Biochemist: The target is a general secretion pathway GspH domain-containing protein from a Planctomycetaceae bacterium.

Target sequence: MPVTGNQVTLNNQTIGVVVSFNCFWDGGKSSQSHRFDQGSQGTIDLQQCSPPPPNGAQVRLQVLMVGSVEPNLISAPFTYEPNSGGVCYLIAGRLNDGHLSGPNKC

Starting nanobody, numbered sequentially: QVQLVEYGGGSVQAGGYLRLSCVASGSSGFFYSMGWYRQAPGKERELVASIIIFGKINYADSVKGRFTISRDNAKNTVYLQMNSLKPEDTAVYYCAANRGLRLDFDYWGQGTQVTVSS

Computed backbone of the complex, before any changes:
Amino acid sequence: MPVTGNQVTLNNQTIGVVVSFNCFWDGGKSSQSHRFDQGSQGTIDLQQCSPPPPNGAQVRLQVLMVGSVEPNLISAPFTYEPNSGGVCYLIAGRLNDGHLSGPNKC
Amino acid sequence: QVQLVEYGGGSVQAGGYLRLSCVASGSSGFFYSMGWYRQAPGKERELVASIIIFGKINYADSVKGRFTISRDNAKNTVYLQMNSLKPEDTAVYYCAANRGLRLDFDYWGQGTQVTVSS
Repeated sequence: MPVTGNQVTLNNQTIGVVVSFNCFWDGGKSSQSHRFDQGSQGTIDLQQCSPPPPNGAQVRLQVLMVGSVEPNLISAPFTYEPNSGGVCYLIAGRLNDGHLSGPNKC
Repeated sequence: QVQLVEYGGGSVQAGGYLRLSCVASGSSGFFYSMGWYRQAPGKERELVASIIIFGKINYADSVKGRFTISRDNAKNTVYLQMNSLKPEDTAVYYCAANRGLRLDFDYWGQGTQVTVSS
């Protein structure tokens, strides 16, 4: 079953890495989140984007691990639907060796 | 560490076909763009085809209608079906990929030889 949502939260469970992220879809992207430390989370409300993703769009995260020499990580997708609630992702691991998991309904 | 490994090169007669594949290993996560470049002796490397994660494709004019690029995002694999091969398609074919939302490529394979004889 596809995971649907309109609001995206990334939990930072890395070992000492500051992260930020944005969301992207075919034809669009969100602004970048603020940076946040391990043990914290960042949230992007896609319904507030101008324009928001089209209904049914596949949305992915690109996640920046601050200081990494590796390019940003790209997540598995979720399906955008307005007024459908939160989608949660998690980033774990170390600088230059990050792992993304999700999507899950939050 | 990301490694790109090409498969499927070889020699064929003109009018023949080959299918190349490129498997990315040593990575967690997905690539935004994957593609194929080629370089013939004495010539500059040129784009053959590229495909982004959403499926949008770009082909060089010289291969349009004869080559088909595809990808399997779950396997981090890109394919190039090469039909109606001509001697001028003879080259080393390189796989390329990137993770950022950019068009330039971060990772390159070592290349596989394709030889088309008349």

Structural biologist: Every structure and binding effect here is computed rather than measured.

Biochemist: The first variant makes nanobody swaps G29S, S33T and L101N. Gly29 grazes target Ile74, Ser33 has no steady partner, and Leu101 rests on target Phe24 and Gln62. Is it an upgrade?

Structural biologist: No, a large predicted downgrade, so we keep the start as the parent sequence. No reliable binding arrangement emerges, leaving the cause unclear.

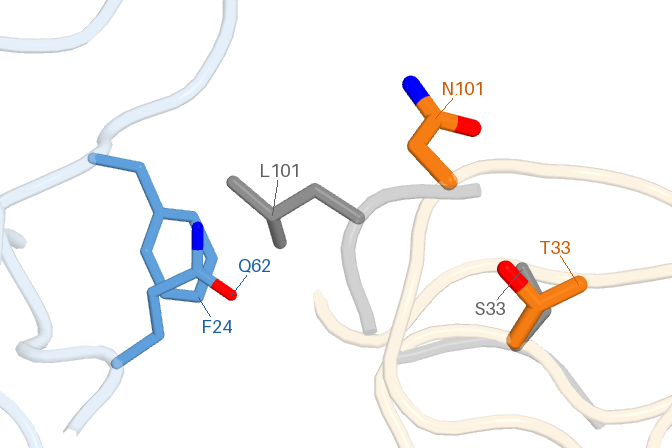
L101N and S33T overlaid on the parent pose near target Phe24 and Gln62, with old side chains gray, new ones orange and target residues blue. Throughout, dashed lines are the polar contacts of just the one model drawn; the discussion ignores those that don't recur across predictions.

Biochemist: How do G29S and L101N compare when joined by R99G, replacing an arginine against target Pro71?

Structural biologist: They outperform the parent sequence in prediction, and all three carry forward. Ser29 touches target Leu73 and hydrogen-bonds to Ile74's backbone. Asn101 meets target Pro71, and its backbone bonds to Gln62. Gly99 makes little contact, but neighboring Gly100 gains a backbone-to-backbone hydrogen bond with target Asn72. Removing arginine may let CDR3 settle closer.

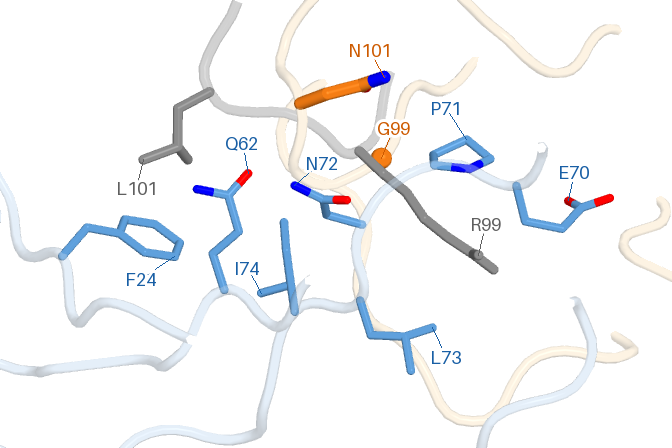
R99G and L101N near target Phe24, Gln62, Pro71 and Asn72.

Biochemist: Is binding lower or higher after S33T alone, where serine has no lasting contact?

Structural biologist: Neither; it is predicted to be essentially the same, so Ser33 stays. Threonine finds no partner either, and contacts elsewhere shuffle a little.

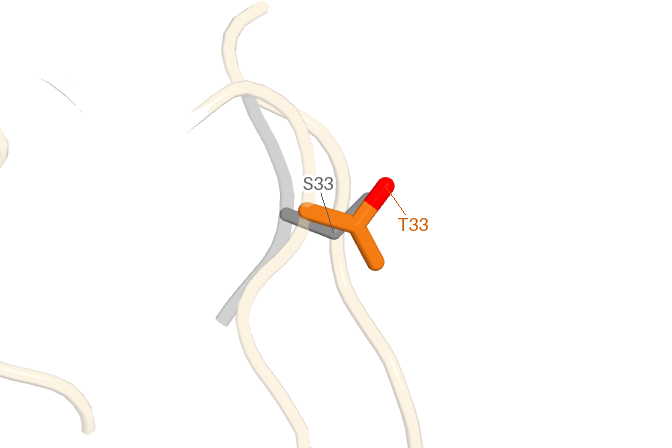
S33T, with no target residue close enough to draw.

Biochemist: Tyr32 touches target Phe24, Phe54 covers target Phe24, Trp25 and Asp26, and Asn101 meets target Gln62 and Pro71. Is Y32R with F54L and N101D an upgrade?

Structural biologist: No, a steep predicted downgrade, with no dependable docking. Losing two rings around target Phe24 could be costly, as could the new charges.

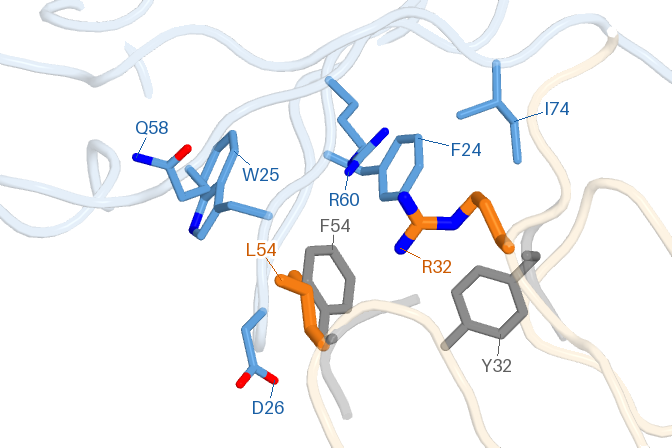
F54L and Y32R overlaid on the parent pose near target Phe24, Trp25 and Asp26.

Biochemist: Gly99 only brushes target Pro71, Asn72 and Ile74. How does G99F compare?

Structural biologist: Its predicted affinity falls far short, and its placement is uncertain. A ring probably crowds the loop's approach, or the backbone needs glycine's flexibility.

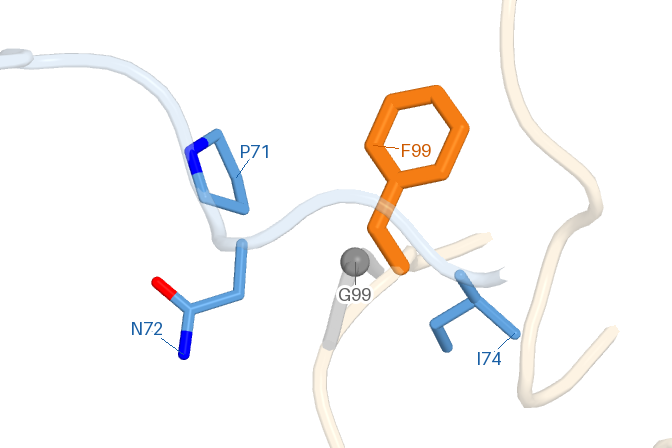
G99F beside target Pro71, Asn72 and Ile74.

Biochemist: Phe30 lies on target Ile74, Ser75 and Ala76, sharing a backbone hydrogen bond with Ile74. Is binding lower or higher after F30S?

Structural biologist: Much lower in the model, with no convincing complex. Serine could make the same backbone bond, so the ring's packing is probably what matters.

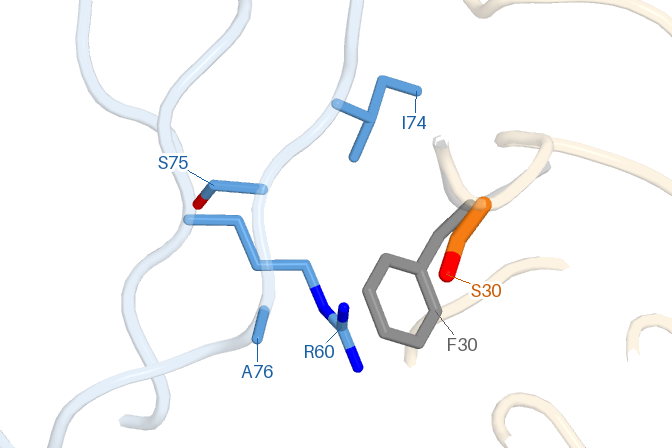
F30S beside target Ile74, Ser75 and Ala76.

Biochemist: Ser28 hydrogen-bonds to target His99, Ile53 leans on target Arg60, and Asn101 meets target Gln62 and Pro71. Is S28K with I53T and N101Y an upgrade?

Structural biologist: No, a major predicted downgrade, without a trustworthy structure. Two small polar residues grow while a hydrophobic one shrinks, and any of them could be responsible.

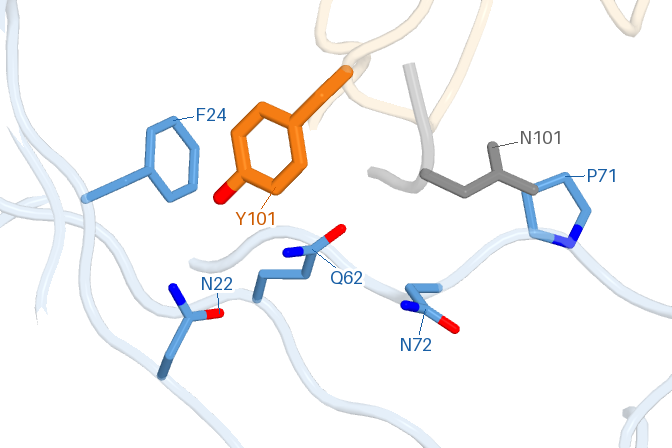
N101Y overlaid on the parent pose near target Phe24, Gln62, Pro71 and Asn72.

Biochemist: Asp106 sits against target Pro71. How does D106Y compare?

Structural biologist: It beats the parent sequence in predicted affinity and is kept. Tyr106 spreads over target Glu70 and Pro71 and hydrogen-bonds to Val69's backbone, though Ser28 loses its bond to target His99. Aromatic rings pack well on proline, and removing a negative charge near Glu70 may also help.

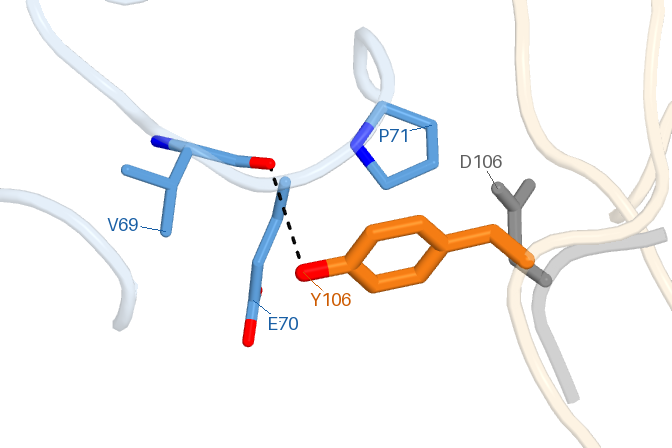
D106Y against target Val69, Glu70 and Pro71.

Biochemist: Neither Ser33 nor Leu103 touches the target consistently. Is binding lower or higher after S33T with L103G?

Structural biologist: Higher, as modelled, and both join the parent sequence. Neither new residue gains a steady partner, so contacts don't explain it. Since S33T was neutral earlier, Gly103 may be easing CDR3's shape, but it is never tested alone.

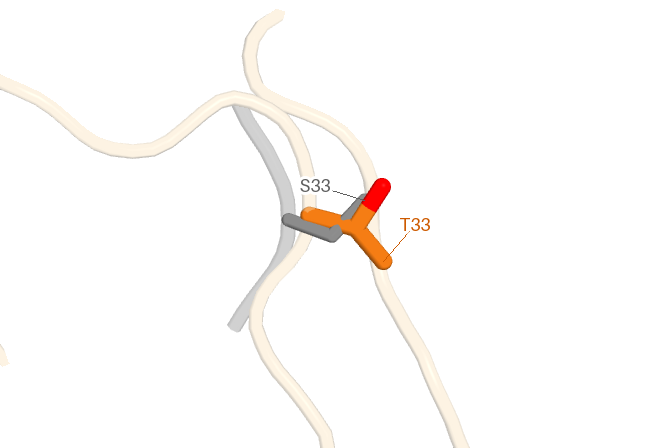
S33T, with no target residue within drawing range.

Biochemist: Ser29 engages target Leu73 and Ile74, while Tyr32 and Phe54 share target Phe24. Is S29D with Y32V and F54L an upgrade?

Structural biologist: No, a severe predicted downgrade, and the nanobody finds no clear position. Again both rings go, which suggests they matter, though aspartate may also suit that hydrophobic stretch poorly.

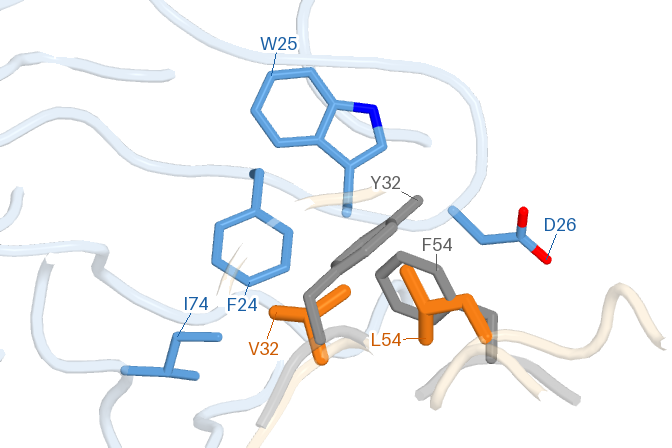
F54L and Y32V overlaid on the parent pose near target Phe24, Trp25, Asp26 and Ile74.

Biochemist: Ser28 now hydrogen-bonds to the backbone of target Leu100, and Gly99 skims target Pro71, Asn72 and Ile74. How does S28I with G99T compare?

Structural biologist: It is predicted to trail far behind. The nanobody shifts, with Thr99 on target Pro71 and Ile28 just grazing Pro71 and Leu73. Ser29 and Phe30 lose their bonds to target Ile74. Either branched side chain could be displacing CDR1.

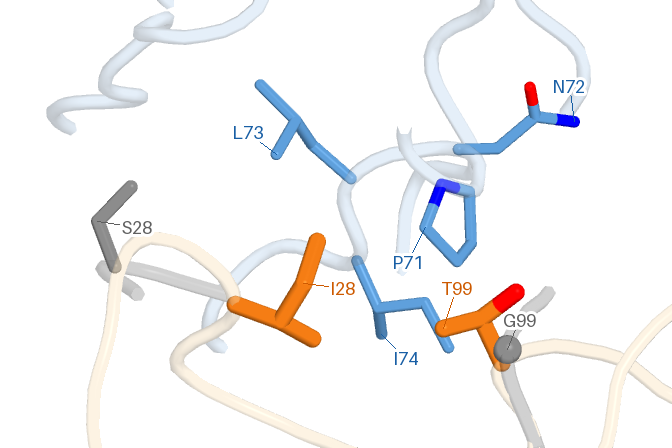
S28I and G99T near target Pro71, Leu73 and Ile74, with the old binder overlaid on the new pose.

Biochemist: Ser28 bonds to target Leu100, Gly100 to target Asn72, and Tyr106 covers target Val69 through Pro71. Is binding lower or higher after S28R, G100S and Y106G?

Structural biologist: Far lower, by prediction, even though Arg28 gains a salt bridge to target Glu70 and hydrogen bonds to the Asn96 and Gly98 backbones. Gly106 holds nothing, Ser100 lacks the Asn72 bond, and the backbone bonds of Phe30 and Asn101 disappear. Exposed polar contacts apparently cannot repay those losses.

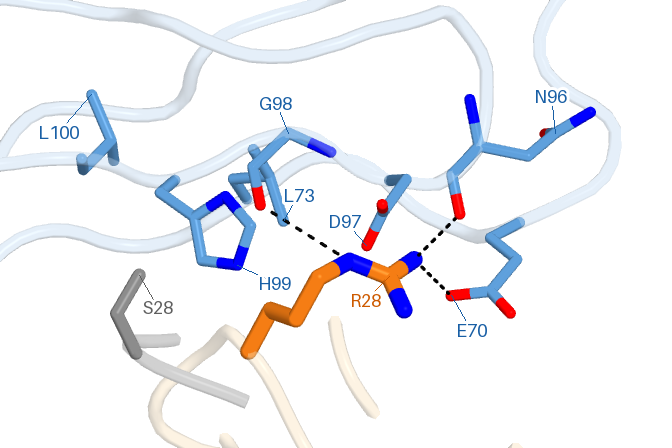
S28R near target Glu70, Asn96, Asp97 and Gly98.

Biochemist: Phe31 lightly touches target Ile74, and Tyr106 lies along target Val69 through Pro71. Is F31Y with Y106R an upgrade?

Structural biologist: No, a large predicted downgrade. Tyr31 stays marginal, while Arg106 only brushes target Val69 and Pro71, without pairing with Glu70. Ser28 and Gly100 lose their hydrogen bonds. The missing ring at 106 is the likelier cause.

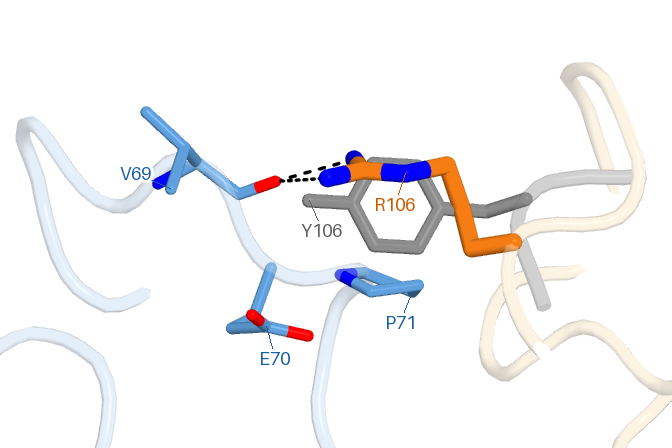
Y106R beside target Val69, Glu70 and Pro71.

Biochemist: Ser28 bonds to target Leu100, Tyr32 touches target Phe24, and Asn101 now bonds to both target Gln62 and Asn72. How does S28V with Y32L and N101V compare?

Structural biologist: It falls well below the parent sequence in prediction, with no credible docking. These aliphatic side chains cannot hydrogen-bond, which may matter, although their individual effects are unresolved.

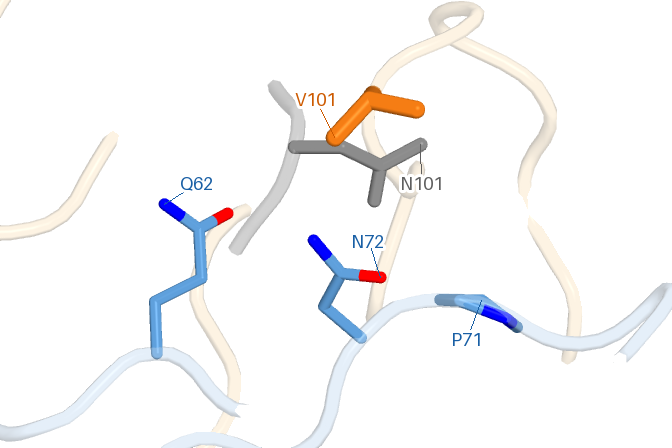
N101V near target Gln62, Pro71 and Asn72.

Biochemist: Gly99 barely reaches the target, while Tyr106 packs on its loop and bonds to its Val69. Is binding lower or higher after G99Q with Y106L?

Structural biologist: Much lower, as computed. Both new residues touch target Pro71, but Leu106 loses Val69 and Glu70, and Gly100 releases target Asn72. Leucine probably covers too little, and glutamine may hold CDR3 away.

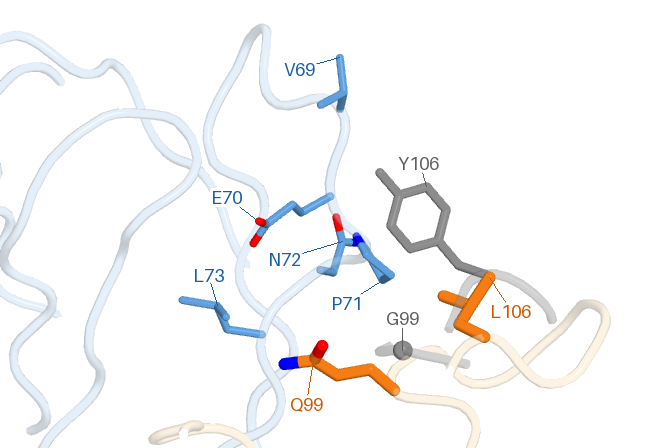
Y106L and G99Q beside target Val69 through Leu73.

Biochemist: Phe54 covers target Phe24 through Asp26, and Gly100 pairs with target Asn72's backbone. Is F54K with G100I an upgrade?

Structural biologist: No, a steep predicted downgrade, with no well-defined complex. Lysine may be a poor substitute on that aromatic patch, and isoleucine may obstruct the backbone pairing.

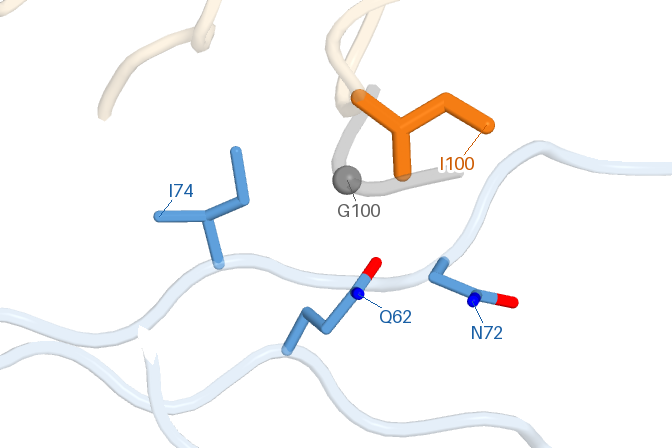
G100I overlaid on the parent pose near target Gln62, Asn72 and Ile74.

Biochemist: Which design comes out best?

Structural biologist: The one carrying G29S, S33T, R99G, L101N, L103G and D106Y. It is predicted to bind far better than the start, with a confidently modelled interface.

Final sequence: QVQLVEYGGGSVQAGGYLRLSCVASGSSSFFYTMGWYRQAPGKERELVASIIIFGKINYADSVKGRFTISRDNAKNTVYLQMNSLKPEDTAVYYCAANGGNRGDFYYWGQGTQVTVSS

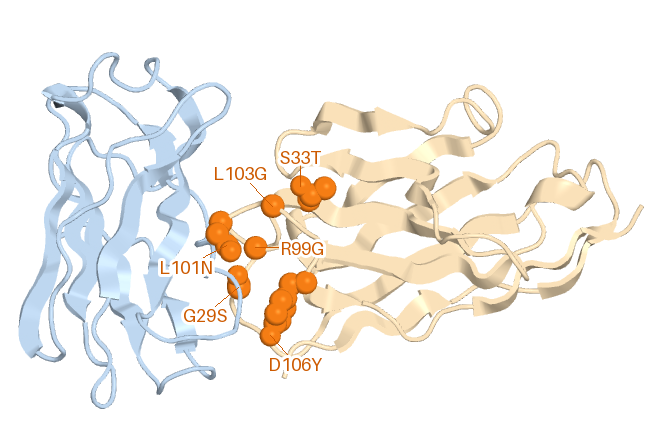
The final complex, with the target pale blue, the nanobody pale orange and changed side chains as orange spheres.

Biochemist: What does this target want from a binder?

Structural biologist: The predictions favor a close fit along the target's Val69 to Ala76 loop, combining backbone hydrogen bonds with aromatic packing. Single swaps support three nanobody choices: Phe30 over target Ile74 through Ala76, Tyr106 over target Val69 through Pro71, and glycine rather than a bulky residue at 99.

Combined swaps suggest keeping Gly100 for backbone pairing, small polar Ser28, Ser29 and Asn101 for hydrogen bonds, and aromatic Tyr32 and Phe54 around target Phe24. Ile53 on target Arg60 and Tyr107 on target Pro71 complete the interface, while Gly103 may help indirectly.

The predictions argue against enlarging nanobody positions 99 and 100, removing the contacting rings, or trading snug packing and backbone bonds for new surface charges.